# Substitutions in a nanobody against a bacterial DUF2185 domain-containing protein

The site on this bacterial DUF2185 domain-containing protein posed a mixed chemical problem. Its strands offered aliphatic and aromatic side chains, while nearby loops and helices carried charged groups, mostly acidic. A binder had to cover the nonpolar surface without burying those charges unpaired.

Target sequence: MSWKFLDPPNVAVITHRQIMKGEEWIAYVSHDDDDGCWQFLGPGDAREEDASIVGLKEIFDLDNSIGELADLPEGWHAWREAPSAPWRRGKTDWR

Starting nanobody sequence: DVQLVESGGGLVQAGGSLRLSCAASGFTISKYVMYWGRQAPGKGREWVSGIDTDVDIIAYASSVKGRFTISRDNAKNTLYLQMNNLKPEDTALYYCAKLGPGVRHGGGSVFISYWGQGTQVTVSS

A model of the two together, with the target as the first chain:
């Protein structure tokens, strides 16, 4: 199966520009329960001025490992310590 | 103080149009990702449309693409949602949102949004 997400490849997701430019790696993923949106963020602080809207497939094309998170429920998040480290996941308990 | 005040909702027949406005204060709208969401009775919030800080990067949920148009007027510090060909399933409380600062949680930072109180749109069949 090539596309693992229930969301279409062109669904809008939030990231920051450093990831799209290849300057940072994806360290953190949130599947938000307040609006159903996905966020893909780096290991550093996320500044709202650097936020960007992209298609989910654009993130997948940058890093296929996010496909392991296709079943991450709304209200959950995932993180890893390094680009090649396994994803860890948990239920979000804030908001 | 960040404030978002939505207006322009109302009762409309199916096939009709409405234009929603979101007047923003306490920040400059063009510097941030802004978006519209909606919440139908008894359901969770649904992301509808967003506009990036880069000019012309605009996204829509598939259920509204081709019918809804997001825009902003930087001089008035106002976000708009033009809704055409409205359907009963578009009935919802519509709210605008500003993407807020990152909050460190777990192994990284995640953006937290500021929400307005919303404006009701009701589409009769």
């Amino acid at each position: 199966m090539s596309w693992k997400f229930l969301d279409p490849p062109n669904v809008a997701v939030i990231t920051h520009r450093q990831i799209m430019k290849g300057e940072e790696w994806i360290a953190y993923v949130s599947h938000d329960d307040d609006d159903g949106c996905w966020q893909f963020l780096g290991p550093g602080d996320a500044r709202e001025e650097d936020a960007s809207i992209v298609g989910l497939k654009e993130i997948f094309d940058l890093d296929n490992s996010i496909g392991e998170l296709a079943d991450l429920p709304e209200g959950w998040h995932a993180w890893r310590e390094a680009p090649s480290a396994p994803w860890r996941r948990g239920k979000t308990d804030w908001r | 103080d960040v404030q978002l005040v939505e207006s322009g909702g109302g009762l409309v027949q199916a096939g009709g149009s409405l234009r929603l406005s979101c007047a923003a204060s306490g920040f400059t709208i063009s510097k941030y990702v802004m978006y519209w969401g909606r919440q139908a009775p008894g359901k969770g919030r649904e992301w509808v449309s967003g506009i990036d800080t880069d000019v012309d990067i605009i996204a829509y949920a598939s259920s509204v693409k081709g019918r809804f148009t997001i825009s902003r007027d930087n001089a008035k510090n106002t976000l708009y949602l033009q809704m055409n060909n409205l359907k009963p399933e578009d009935t919802a409380l519509y709210y605008c949102a500003k993407l807020g600062p990152g909050v460190r949680h777990g192994g990284g930072s995640v953006f937290i949004s500021y929400w307005g109180q919303g404006t009701q749109v009701t589409v009769s069949s």

All structures and binding effects described here were predicted, and none was measured. Numbering is sequential along each chain rather than by an antibody scheme, and residues are the binder's unless assigned to the target. Each trial made one substitution in the incumbent, the best design up to that point.

(1) The substitution Y32→N in CDR1 was predicted to be neutral for binding. Tyrosine had rested against target E48, which the shorter asparagine hardly reached. That ring contact appeared dispensable, although new contacts at H105 may have compensated. The starting design remained the incumbent.

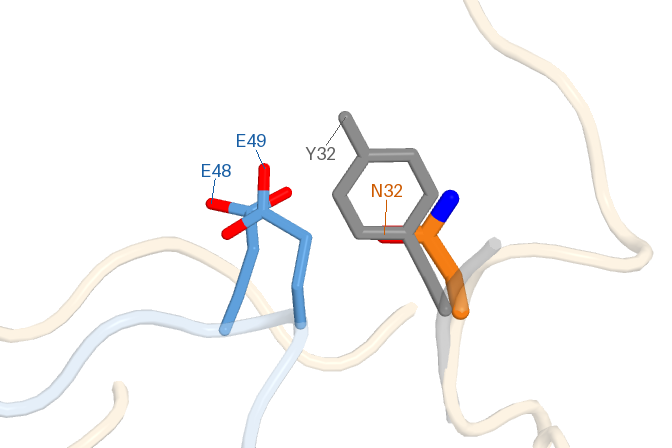
Y32→N beside target E48 and E49, with the old side chain gray, the new one orange and target residues blue. Here and below, any dashes link polar atoms that lie close in one sampled model; the text counts only contacts that most of the models share.

(2) G50→E in CDR2 gave a far worse predicted binder. Glycine had only grazed target I53, and with glutamate the complex could not be modelled reliably. The position probably lacked room for a long, charged side chain, and glycine was kept.

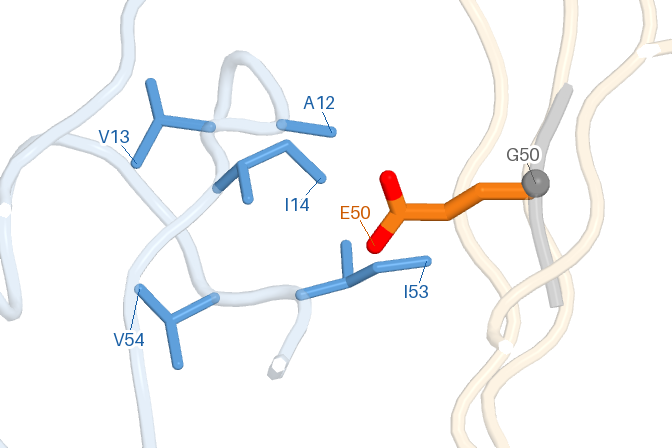
G50→E laid onto the earlier design's pose, with target A12, V13, I14, I53 and V54.

(3) The CDR3 variant G100→L, set against the incumbent, was predicted to bind equivalently and was not adopted. Glycine had brushed target E48, whereas leucine found no consistent partner. Neighbouring gains and losses may have cancelled: R104, for example, traded its salt bridge to target D45 for contacts with target Y28 and G42.

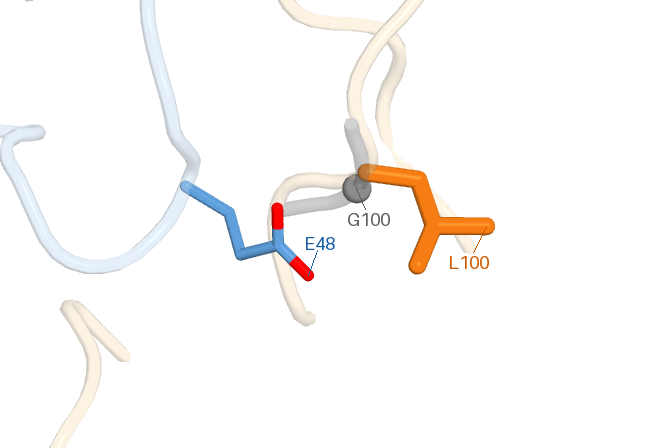
G100→L with target E48.

(4) For H105→V in CDR3, the computed verdict was an equivalent binder, so histidine stayed. It had lain against target H77 and W94 and hydrogen-bonded to the latter. Valine met target Y28 and W94, suggesting that nonpolar packing could stand in for that bond.

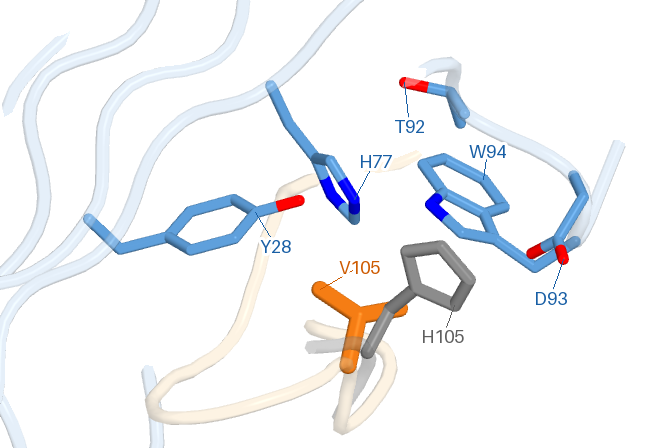
H105→V near target Y28, H77 and W94.

(5) Modelled binding moved downward after S109→R in CDR3, which was discarded. Serine had fitted against target D45 and A46. Arginine retained only the former contact and formed no salt bridge despite its complementary charge. Its bulk may have displaced the loop, since G102 also lost its backbone bond to target A46.

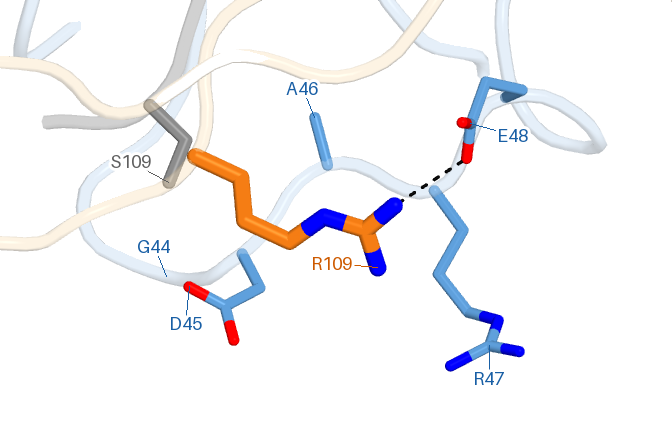
S109→R along target G44 to E48.

(6) The substitution T53→S in CDR2 was predicted to stabilize binding and was carried forward. Both hydroxyls hydrogen-bonded to target R17. Elsewhere, I57 gained packing against target I53 and R45 a bond to the backbone of target D34, while D54 lost its salt bridge to target R17. Removing the methyl group may have let the loop settle more comfortably.

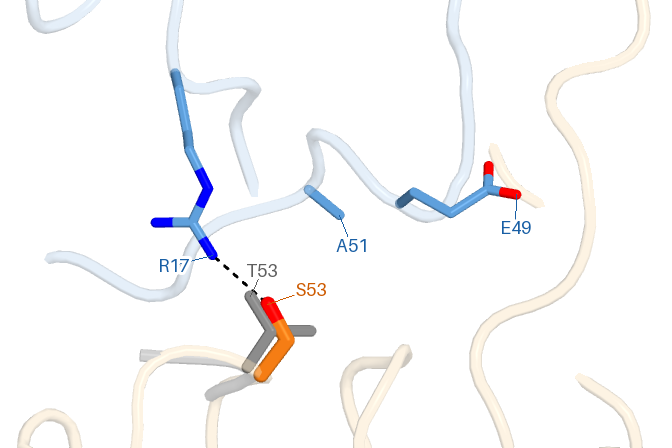
T53→S with target R17, E49 and A51.

(7) D52→W in CDR2 produced a much worse binder in the prediction and was dropped. Aspartate had formed a salt bridge with target R17 and hydrogen bonds with target S52 and the backbone of target I53. Tryptophan instead lay against target A51 and S52, bonding to the former's backbone, apparently a poor exchange for the carboxylate's polar network.

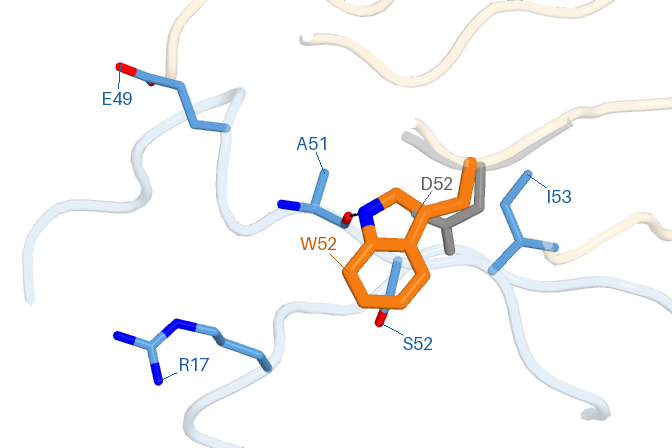
D52→W near target R17, A51, S52 and I53.

(8) Compared with the incumbent, the Y32→W variant was predicted to bind far more weakly. Tyrosine had contacted target E48 and E49, but the variant yielded no dependable arrangement. Because asparagine had been tolerated, excess bulk was a likelier cause than the loss of tyrosine, which was retained.

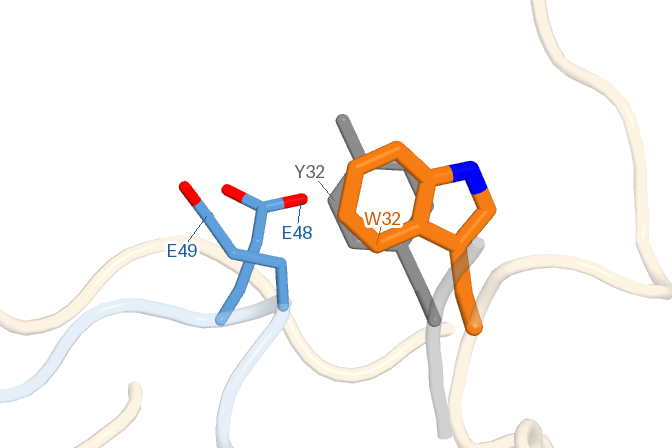
Y32→W beside target E48 and E49.

(9) For P101→V in CDR3, the predicted verdict was an improved binder, which became the incumbent. Valine preserved the packing against target E48 and added a backbone hydrogen bond to it, plausibly through the amide hydrogen that proline lacks. Nearby, L99 reached target I14 and R104 engaged target Y28 and G42, while G102, H105 and V110 gave up contacts.

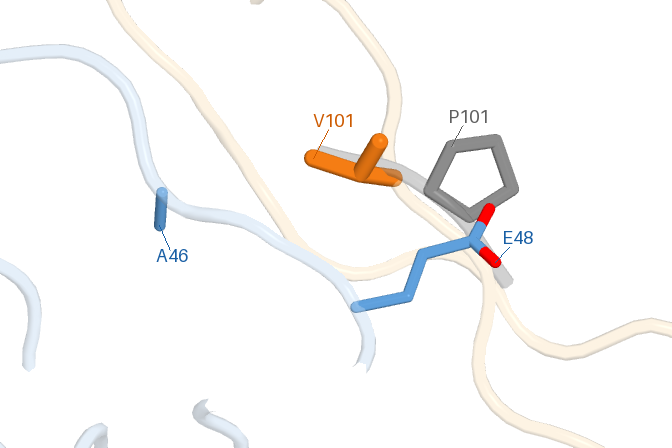
P101→V with target A46 and E48.

(10) Computed binding fell after D52→P, and aspartate was kept. Its hydrogen bonds to target S52 and the backbone of target I53 disappeared, leaving proline in marginal contact with the latter. A side chain unable to accept hydrogen bonds seemed ill suited to this strand.

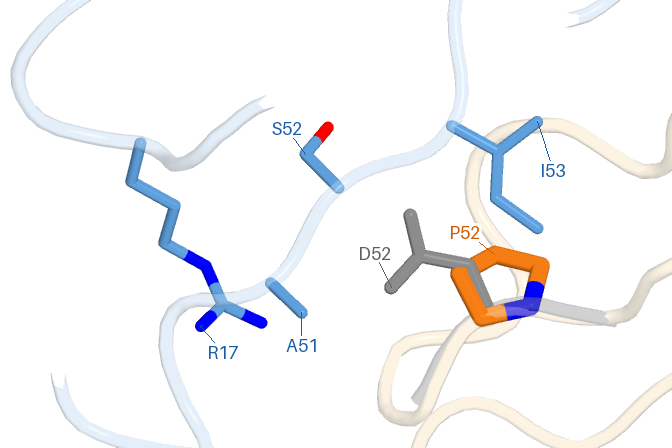
D52→P near target R17, A51, S52 and I53.

(11) The substitution V110→P in CDR3 was predicted to be strongly destabilizing for binding and was rejected. Like valine, proline touched target Y28 and W94. However, R104 lost its bond to target G42, S109 its contact with target D45, and W47 its bond to target D35. Proline's constrained backbone may have shifted how the nanobody sat.

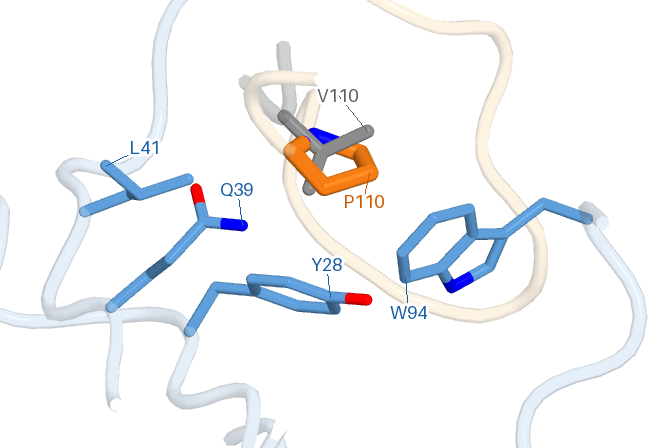
V110→P among target Y28, Q39, L41 and W94.

(12) I51→Y in CDR2 made a far worse modelled binder, so isoleucine stayed. It had scarcely met target I53, and tyrosine held no steady contact. Despite some gains elsewhere, Y35, R45 and W47 lost hydrogen bonds to the target's D34–D35 loop, suggesting that the larger ring disturbed the interface indirectly.

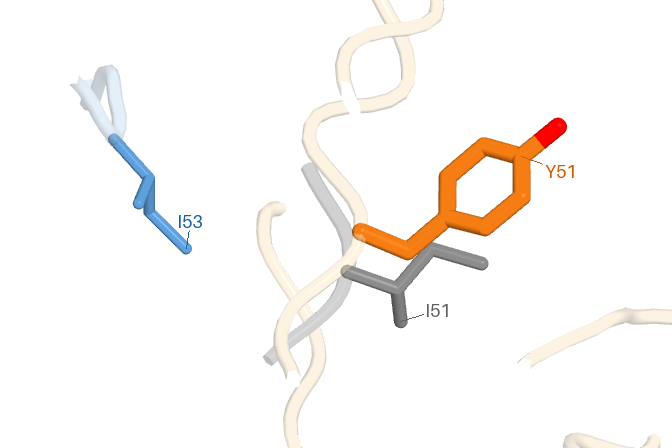
I51→Y with target I53.

(13) Set against the incumbent, S109→H was a weaker predicted binder and was not kept. Histidine preserved serine's packing against target D45 and A46 and its bond to the latter's backbone. These contacts did not explain the decline, although the arginine result also pointed to a preference for a small residue.

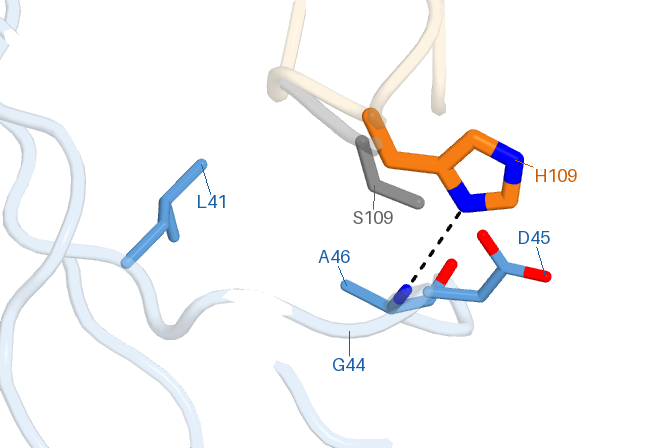
S109→H near target L41, G44, D45 and A46.

(14) For D52→E, the computed verdict was an equivalent binder, leaving the incumbent unchanged. Glutamate maintained the hydrogen bonds to target S52 and the backbone of target I53 and added packing against both. The carboxylate appeared to matter more than its exact reach.

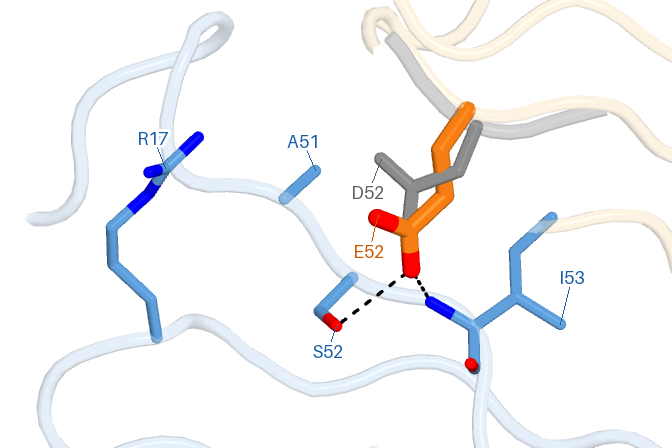
D52→E with target R17, A51, S52 and I53.

(15) Predicted binding dropped steeply after F111→D in CDR3, and phenylalanine was retained. It had nestled among target I14, H16, Q39, L41, A46 and A51, with its backbone bonded to target Q39. The variant could not be placed with confidence, probably because a small, charged group could neither fill nor suit this largely nonpolar pocket.

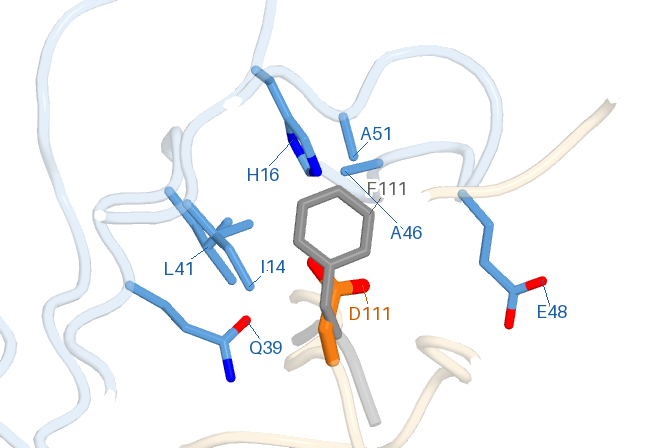
F111→D among target I14, H16, Q39, L41, A46 and A51.

(16) The substitution R104→L in CDR3 was computed to be severely destabilizing for binding and was set aside. Leucine kept the contact with target Y28 and reached target W94, but lost arginine's hydrogen bond to the backbone of target G42. That bond may have helped orient the nanobody, since R45 and W47 also lost bonds to target D34 and D35.

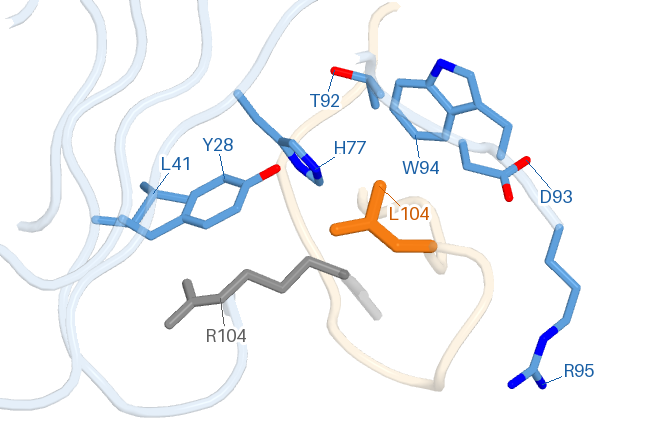
R104→L near target Y28, L41, H77 and W94.

(17) D52→H gave a worse predicted binder and was not adopted. Histidine still hydrogen-bonded to target S52, but its backbone partner switched from target I53 to target A51. Together with the other substitutions here, this suggested that hydrogen bonding alone could not replace an acidic group.

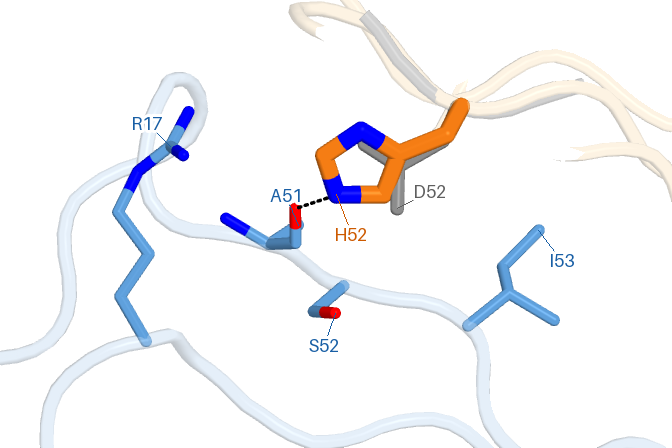
D52→H beside target R17, A51, S52 and I53.

(18) Relative to the incumbent, the H105→P variant was predicted to bind more strongly and was carried forward. Histidine by then only skimmed target H77 and W94, whereas proline sat against the tryptophan. Valine had also reached that ring, without benefit in an earlier background, so proline's rigidity may have contributed.

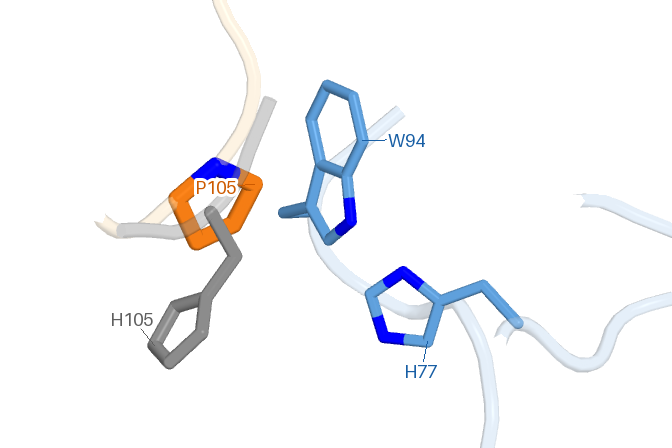
H105→P with target H77 and W94.

(19) For Y35→F in CDR1, the modelled verdict was an improved binder, which became the incumbent. Both rings made only glancing contact with target D35, but D52 regained a salt bridge and S53 a hydrogen bond to target R17. Removing a poorly paired hydroxyl may have helped, though the local contacts did not establish why.

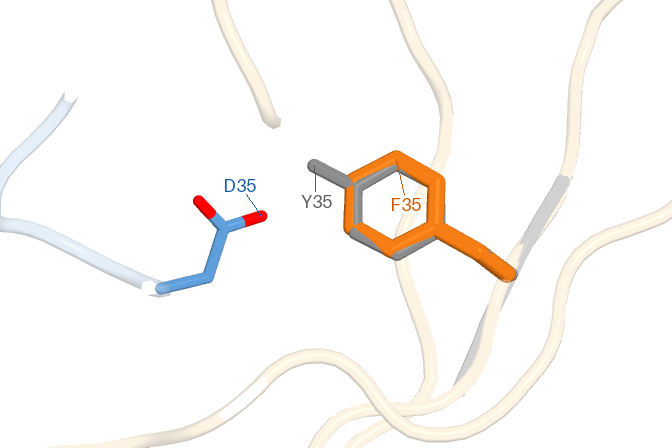
Y35→F beside target D35.

The best design overall combined Y35→F, T53→S, P101→V and H105→P. It was predicted to bind far better than the starting design, with a confidently modelled interface.

Final nanobody sequence: DVQLVESGGGLVQAGGSLRLSCAASGFTISKYVMFWGRQAPGKGREWVSGIDSDVDIIAYASSVKGRFTISRDNAKNTLYLQMNNLKPEDTALYYCAKLGVGVRPGGGSVFISYWGQGTQVTVSS

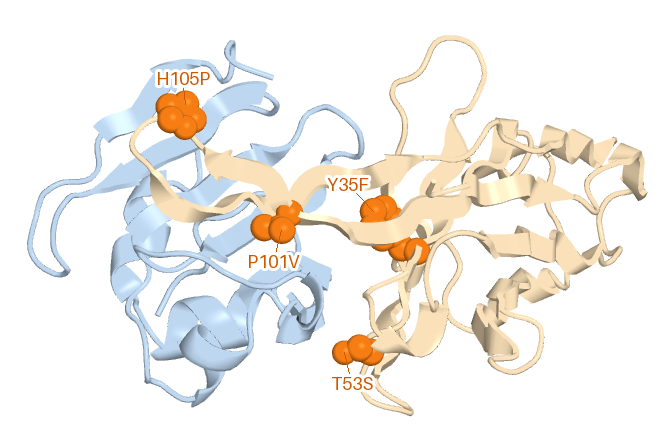
The final complex, with the target pale blue, the binder pale orange and side chains that differ from the start as orange spheres.

The predictions favored a nonpolar CDR3 core surrounded by polar contacts. Aromatic F111 filled the pocket around target I14, L41 and A51, while compact P105 and V110 covered target W94. Arginine at 104 tied the loop to the backbone of target G42, a small serine suited 109, and valine at 101 offered a backbone bond to target E48, which also paired with K98. In CDR2, the predictions preferred an acid at 52 and serine at 53, facing target R17 alongside D54. Phenylalanine was preferred at 35, and framework R45, W47 and W115 held the target's D34–D35 loop.

The predictions argued against added bulk at 32, 50, 51 and 109, an acid at 111, leucine at 104 and loss of the carboxylate at 52. Proline depended on its setting: it was favored at 105 but disfavored at 52, 101 and 110.